A phenylalanine just ahead of a glycine-rich tail is the most distinctive residue of this site on the thiamine biosynthesis protein ThiS from Eubacteriales.

Target sequence: MRATVNGVPVELPEVTPLLAFLAERKLDPAVIVIEYNGQILHRDRWPDTCISDGDTLEILSFVGGG

Starting antibody Fv: VH: QVQLQESGPGLVKPSETLSLTCTVSGGSISNSRYYWGWIRQPPGKGLEWIGSIHYSGLALYNPSLKSRVTISVDTSKNQFSLKMNSMTAADTAVYYCARDHLIRPGDPSRPDEGAIDYWGQGTLVTVSS VL: QSALTQPPSVSGAPGQRVAISCTGSSANIGAGNHVHWYQQLPRTAPKLLIYGNSKRPSGVPDRFSGSQSGTSASLVITGLQPEDEADYFCQSDDTKDYYTVFGTGTKVTVL

Modelled complex:
Amino acid sequence: MRATVNGVPVELPEVTPLLAFLAERKLDPAVIVIEYNGQILHRDRWPDTCISDGDTLEILSFVGGG
Amino acid sequence: QVQLQESGPGLVKPSETLSLTCTVSGGSISNSRYYWGWIRQPPGKGLEWIGSIHYSGLALYNPSLKSRVTISVDTSKNQFSLKMNSMTAADTAVYYCARDHLIRPGDPSRPDEGAIDYWGQGTLVTVSS
Amino acid sequence: QSALTQPPSVSGAPGQRVAISCTGSSANIGAGNHVHWYQQLPRTAPKLLIYGNSKRPSGVPDRFSGSQSGTSASLVITGLQPEDEADYFCQSDDTKDYYTVFGTGTKVTVL
């Protein structure tokens, strides 16, 4: 299945839990914001959110610019 | 062009709460690529970051100030605000609001990430004894 | 919390070269986080001077240059001019404790 993350196509073998995706990429949830399919995804919904085929994510961080 | 303007009282009594508002014009606070910050500078001294907020409501604070600072956003007015409790003479400073660039992890091609490209003109807040 | 360390002052005659160091740690500059520089003219707000370690915004003369190596960064002003007399601050992120950190500031005096 294929999603778009920060404008880049991402191939995933299966529907992927959002928090597992963030952990694999070493992204600290405490300092990021996520737009999920064009809308801000509130943090209380992150544990129950999965990345599915055709999804678009923008993941942005307050810190770590380099 | 984007402009930032601080507003609020220039004089605060010791132990009271500072309340400042930053009005954004020439651009939208509801842009997911930016976060909005407060920075202060005591007279003749350096810059100290207070905290920053995204229009979603997520805020990050200087650990040394976190216990007494709240930053909030009002997207309907294109504004964000600072409240700082328990003011003392040491808090006398020029307070700046600012626009900063969020970082796009996994795409590090953006050298402007984390840069503060617009500053308000600053407002002096004096804590009188 | 912790600040990036800069010399308190540097000076030079018109036309000379001055350099300003910005020393951090493995938690900020040494973590690969960008260094940005701000110029603050007397009684004005800071202005972005250098971003992404070495890039100049439109309108900033090429006599201003930045670099980064290890846990430190440097701002160099060549062809020093009277209008360069200002305070200069570096800035990066701390990714151990998640905060924006400024340098201690450097006053540049043009003799």

All structures and binding effects here are computed and would need confirming by experiment. Numbering runs sequentially along each chain; binder residues carry VH or VL, and all others belong to the target.

At the start, the VH loops surround that phenylalanine, F62, while VL meets the tail, V63 to G66. Each variant is compared with the baseline, the best design so far.

## VH positions 33 and 56

Is VH R33->E/VH S56->G predicted to strengthen or weaken binding? To weaken it greatly, so the baseline stays.

VH R33 in CDR-H1 grazes E58 and L60, and VH S56 in CDR-H2 rests against I40. The variant cannot be placed reliably, so its contacts offer no explanation, though repulsion between the new glutamate and E58 is conceivable.

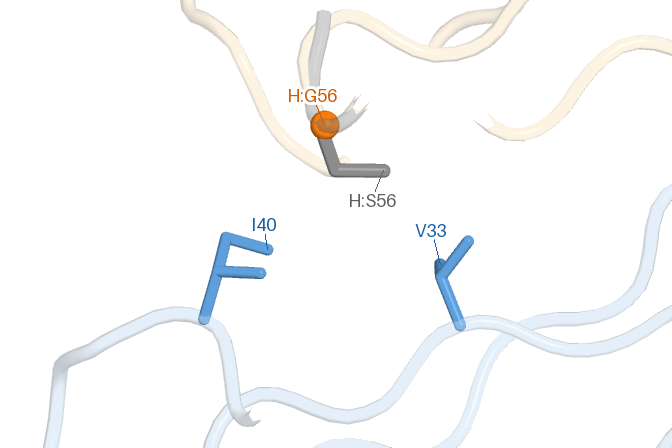
VH S56->G is overlaid on the baseline pose, with the old side chain gray, the new residue orange, and target V33 and I40 blue. The close-ups each come from a single predicted structure, whose polar contacts are dashed; only those that persist from model to model count as bonds in the text.

## VH position 33 and VL position 34

How would you describe the predicted impact of VH R33->S/VL H34->L? Negative, and the pair is dropped.

VL H34 in CDR-L1 lies against G65 and G66, with a backbone hydrogen bond to G65; leucine keeps no lasting contact. VH S33 still brushes L60, while VH L58 leaves R43. Losing hold of the tail is a plausible cause.

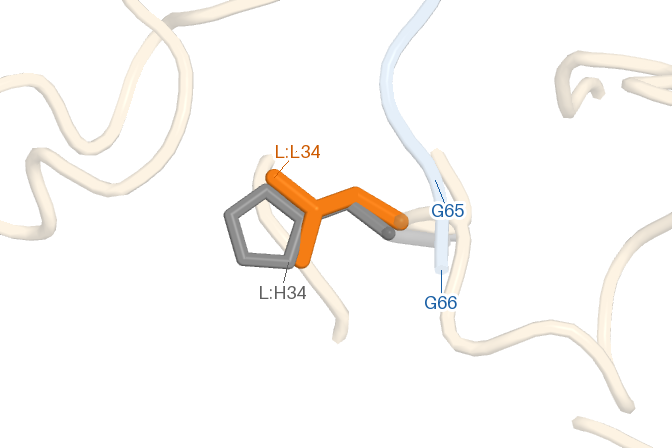
VL H34->L is shown with target G65 and G66.

## VH position 58 and VL position 93

Is modelled binding better after VH L58->F/VL D93->Q, or not? Better, yes, and this becomes the baseline.

VH F58 in CDR-H2 meets V33, R43 and F62, as leucine did, but with a broader surface. VL Q93 in CDR-L3 stays against V63 and adds hydrogen bonds to the backbone of F62 and G64. Elsewhere, VH Y55 gains a hydrogen bond to E35, while VL N33 and VL T95 lose tail contacts. Either substitution could account for the gain.

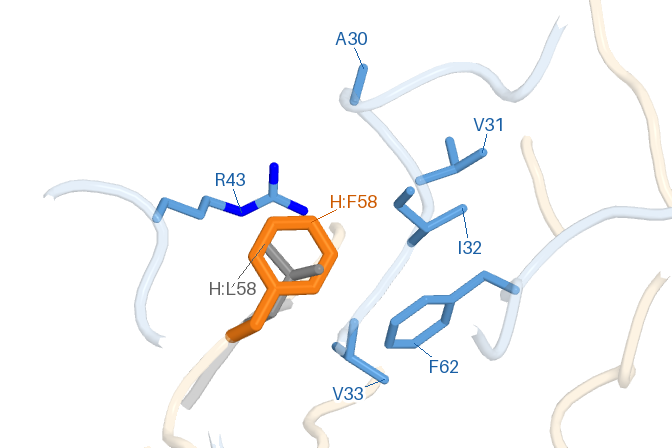
VH L58->F is shown with target V33, R43 and F62.

## VH positions 33 and 60

What happens if we go with VH R33->D/VH L60->Y? Predicted binding gets much weaker, and neither is kept.

In the baseline, VH R33 skims target L60, and VH L60 in CDR-H2 sits against F62. No trustworthy pose emerges to explain the result. Tyrosine may crowd F62, or an acid at VH 33 may again be unwelcome.

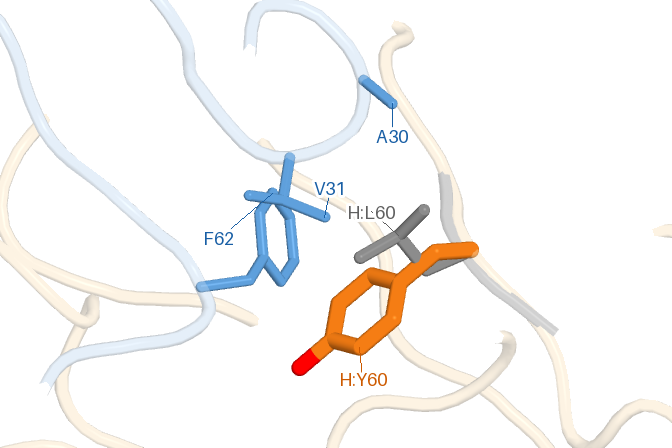
VH L60->Y is overlaid on the baseline pose beside target A30, V31 and F62.

## VH positions 55 and 58

Could you say whether VH Y55->T/VH F58->Y is favourable? No, it is predicted to be unfavourable, so the baseline holds.

Threonine at VH 55 gives up the hydrogen bond to E35 and most contact with I40. VH Y58 keeps the ring's partners and adds a hydrogen bond to the A30 backbone. The shortened side chain seems the likelier liability, although burying a new hydroxyl can also cost.

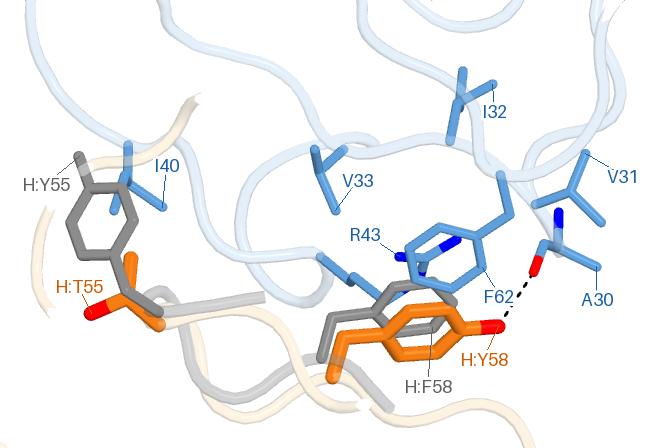
VH Y55->T/VH F58->Y is shown with target A30, V33, I40, R43 and F62.

## VH positions 35 and 103

Were the binder to carry VH Y35->A/VH I103->A, how would it fare? Better than the baseline, by prediction, and both carry forward.

VH A35 still touches F62. In CDR-H3, VH A103 keeps the backbone hydrogen bond with S61 and now nestles against S61 instead of G64. That bond needs no large side chain, so trimming bulk may let the target settle more comfortably.

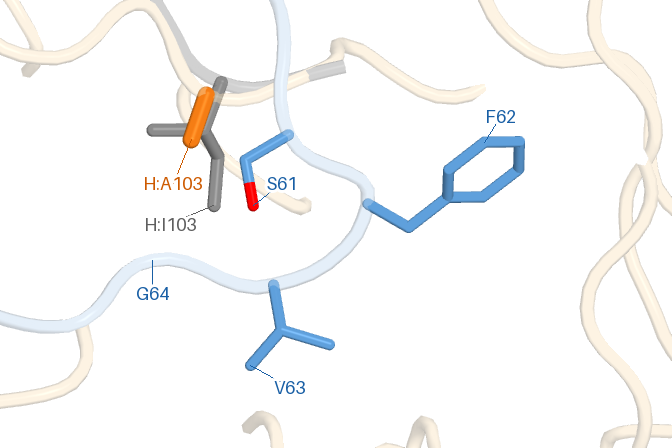
VH I103->A is shown with target S61 through G64.

## VH positions 52 and 105

Is VH S52->R/VH P105->F expected to strengthen or weaken binding? To weaken it sharply; both are discarded.

VH R52 adds a hydrogen bond to the F62 backbone, and VH F105 adds contact with R25 and a backbone bond to I59. However, VH A35, VH L60 and VL Q93 lose their packing against F62, V31 and V63, respectively. The larger residues may win local contacts by disturbing the central fit.

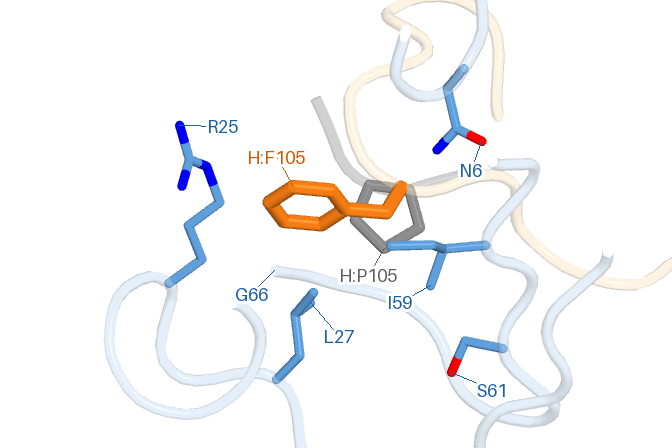
VH P105->F is shown with target N6, R25, L27 and I59.

## VH positions 33 and 52

What is the computed impact of VH R33->P/VH S52->L? Negligible, most likely, so the baseline stands.

VH P33 grazes target L60 as arginine did, and VH L52 takes over serine's contact with F62. That phenylalanine gains VH W49 and VL Q93 as neighbours but loses VH A35, VH H54 and VH F58, suggesting a rearranged pocket with no net benefit.

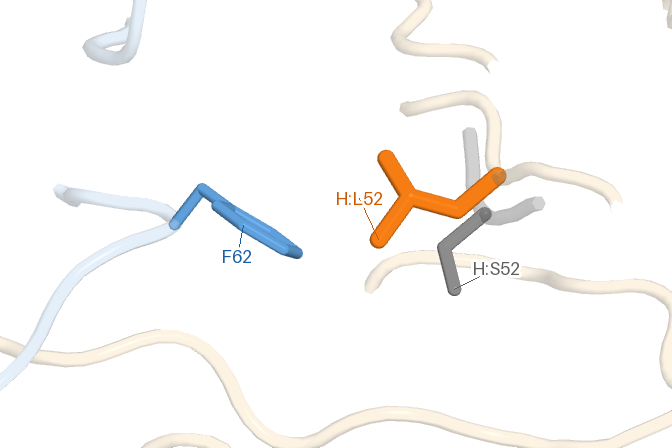
VH S52->L is shown with target F62.

## VH positions 32 and 33

Is predicted binding better after VH S32->I/VH R33->G? Not better; it is about unchanged, and neither is adopted.

VH I32 lies against E35, E58 and L60, where serine made only glancing contact, and VH G33 still skims L60. VL H34 engages the tail more, but VH H54, VH Y55 and VH L60 lose contacts. These changes may cancel.

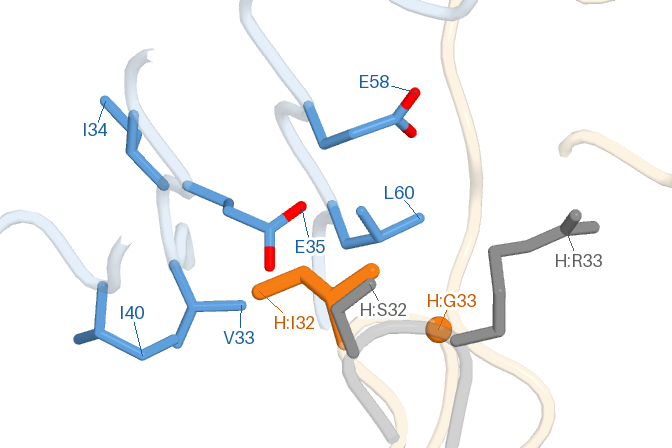
VH S32->I/VH R33->G is shown with target E35, E58 and L60.

## VH position 100 and VL position 98

What happens with VH D100->Q/VL Y98->K? Modelled binding improves, giving a new baseline.

In CDR-L3, lysine replaces tyrosine's hydrogen bond to D28 with a salt bridge, keeping V31 and releasing V63. Charge pairing plausibly helps. Neither residue at VH 100 holds a target contact, but removing that acid could contribute indirectly.

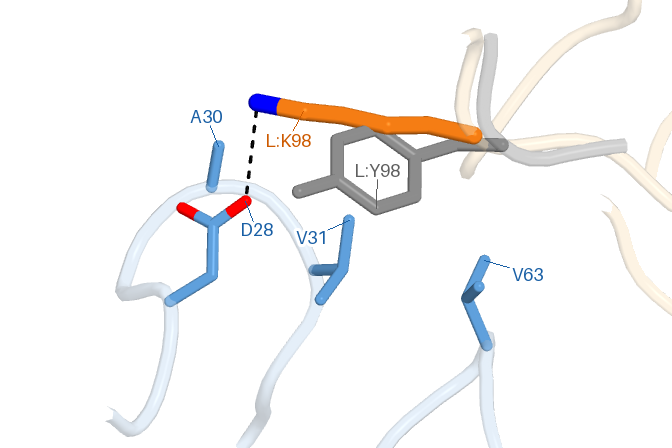
VL Y98->K is shown with target D28, V31 and V63.

## VH position 104 and VL position 33

Would VH R104->S/VL N33->D be a favourable change? No, the prediction is unfavourable, and it is set aside.

VH R104 in CDR-H3 forms a salt bridge with E58, hydrogen-bonds to the N6 backbone and leans on L60. Serine scarcely reaches this patch. VL D33 trades packing against G64 for a hydrogen bond to the G65 backbone, apparently too little to compensate.

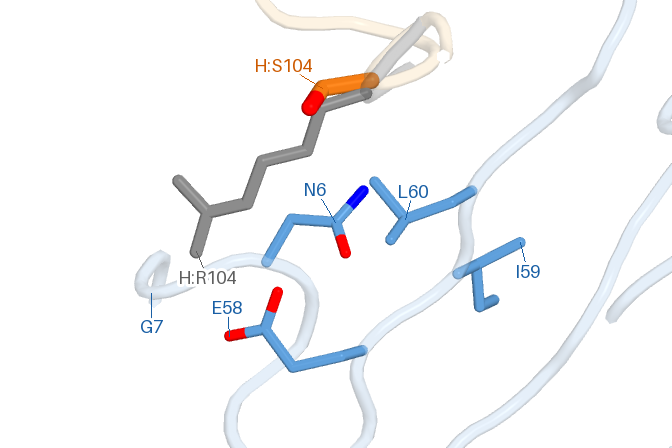
VH R104->S is shown with target N6, E58 and L60.

## VH positions 31 and 113

How would a binder carrying VH N31->R/VH E113->S fare? It is predicted to be on par with the baseline, which remains.

VH 31 has no persistent contact either way. Serine at VH 113 only brushes G64 and G65, where glutamate rested against G65. Both positions appear peripheral.

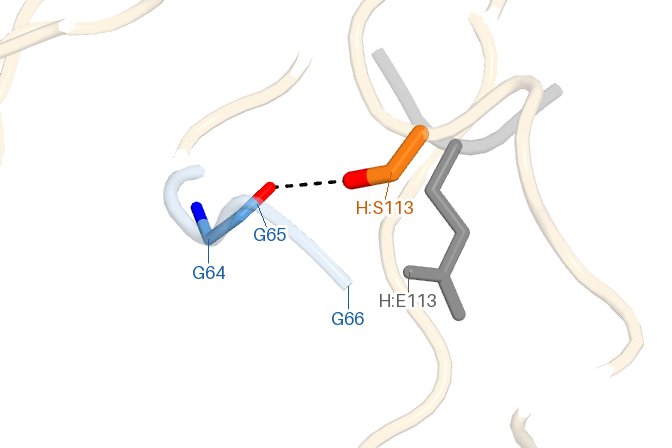
VH E113->S is shown with target G64, G65 and G66.

## VL positions 93 and 99

Does VL Q93->N/VL Y99->R strengthen or weaken predicted binding? Neither; it stays about the same, and the baseline is retained.

The shorter VL N93 keeps V63 but loses the hydrogen bonds to F62 and G64, while VL 99 only grazes V63 before and after. Those bonds therefore seem dispensable here.

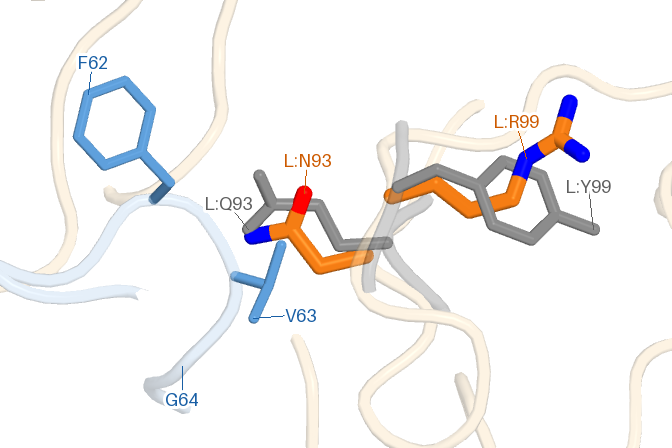
VL Q93->N/VL Y99->R is shown with target F62, V63 and G64.

## VH position 104 and VL position 93

How would you describe the modelled effect of VH R104->T/VL Q93->F? Negative, so neither goes forward.

Threonine loses arginine's bonds to E58 and N6. VL F93 touches V31 and V63 but forfeits glutamine's hydrogen bonds. New contacts elsewhere, including a salt bridge from VH R110 to E58, do not rescue the variant. The missing arginine is again a likely cause.

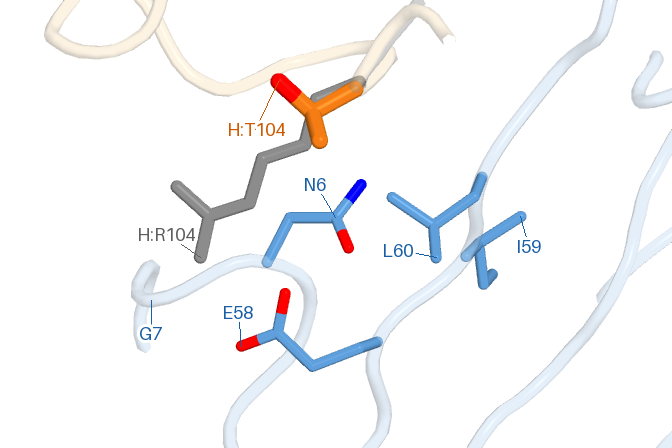
VH R104->T is shown with target N6, E58 and L60.

## VH positions 105 and 106

Is binding expected to be better after VH P105->T/VH G106->F? No, worse, and the baseline is unchanged.

VH T105 keeps S61 but loses L27 and the backbone hydrogen bond to N6. VH F106 reaches V5, V10, F21 and R25, where glycine merely skimmed V8. Proline and glycine may give CDR-H3 a shape worth more than that added surface.

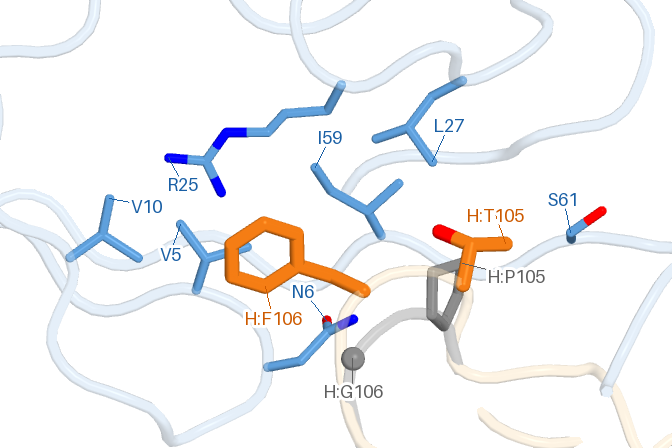
VH P105->T/VH G106->F is shown with target V5, N6, V10, R25, L27 and S61.

## What the predictions favour

The best design carries VH Y35->A/VH L58->F/VH D100->Q/VH I103->A/VL D93->Q/VL Y98->K. It is predicted to bind far better than the start, with a confidently modelled interface.

Final sequence: VH: QVQLQESGPGLVKPSETLSLTCTVSGGSISNSRYAWGWIRQPPGKGLEWIGSIHYSGFALYNPSLKSRVTISVDTSKNQFSLKMNSMTAADTAVYYCARQHLARPGDPSRPDEGAIDYWGQGTLVTVSS VL: QSALTQPPSVSGAPGQRVAISCTGSSANIGAGNHVHWYQQLPRTAPKLLIYGNSKRPSGVPDRFSGSQSGTSASLVITGLQPEDEADYFCQSQDTKDKYTVFGTGTKVTVL

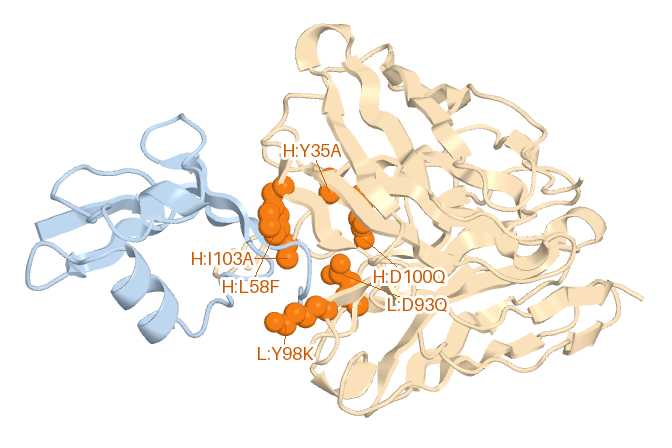
The whole complex shows the target in pale blue, the binder in pale orange and the substituted side chains as orange spheres.

Because substitutions come in pairs, individual roles remain inferences. The predictions favour a snug, largely nonpolar pocket around F62, with phenylalanine at VH 58, leucines at VH 60 and VH 102, and a small residue at VH 35. A small VH 103 suits backbone pairing with S61, while VL H34 holds the glycine tail and an amide at VL 93 sits against V63. At the edges, they favour long, positive side chains: VH R104 for E58 and VL K98 for D28. VH Y55 covers E35 and I40.

They argue against acids at VH 33, arginine at VH 52, tyrosine at VH 60, shortening VH 55 or VH 104, and replacing the proline-glycine pair in CDR-H3. Extra contacts seem to offer little when they displace existing ones.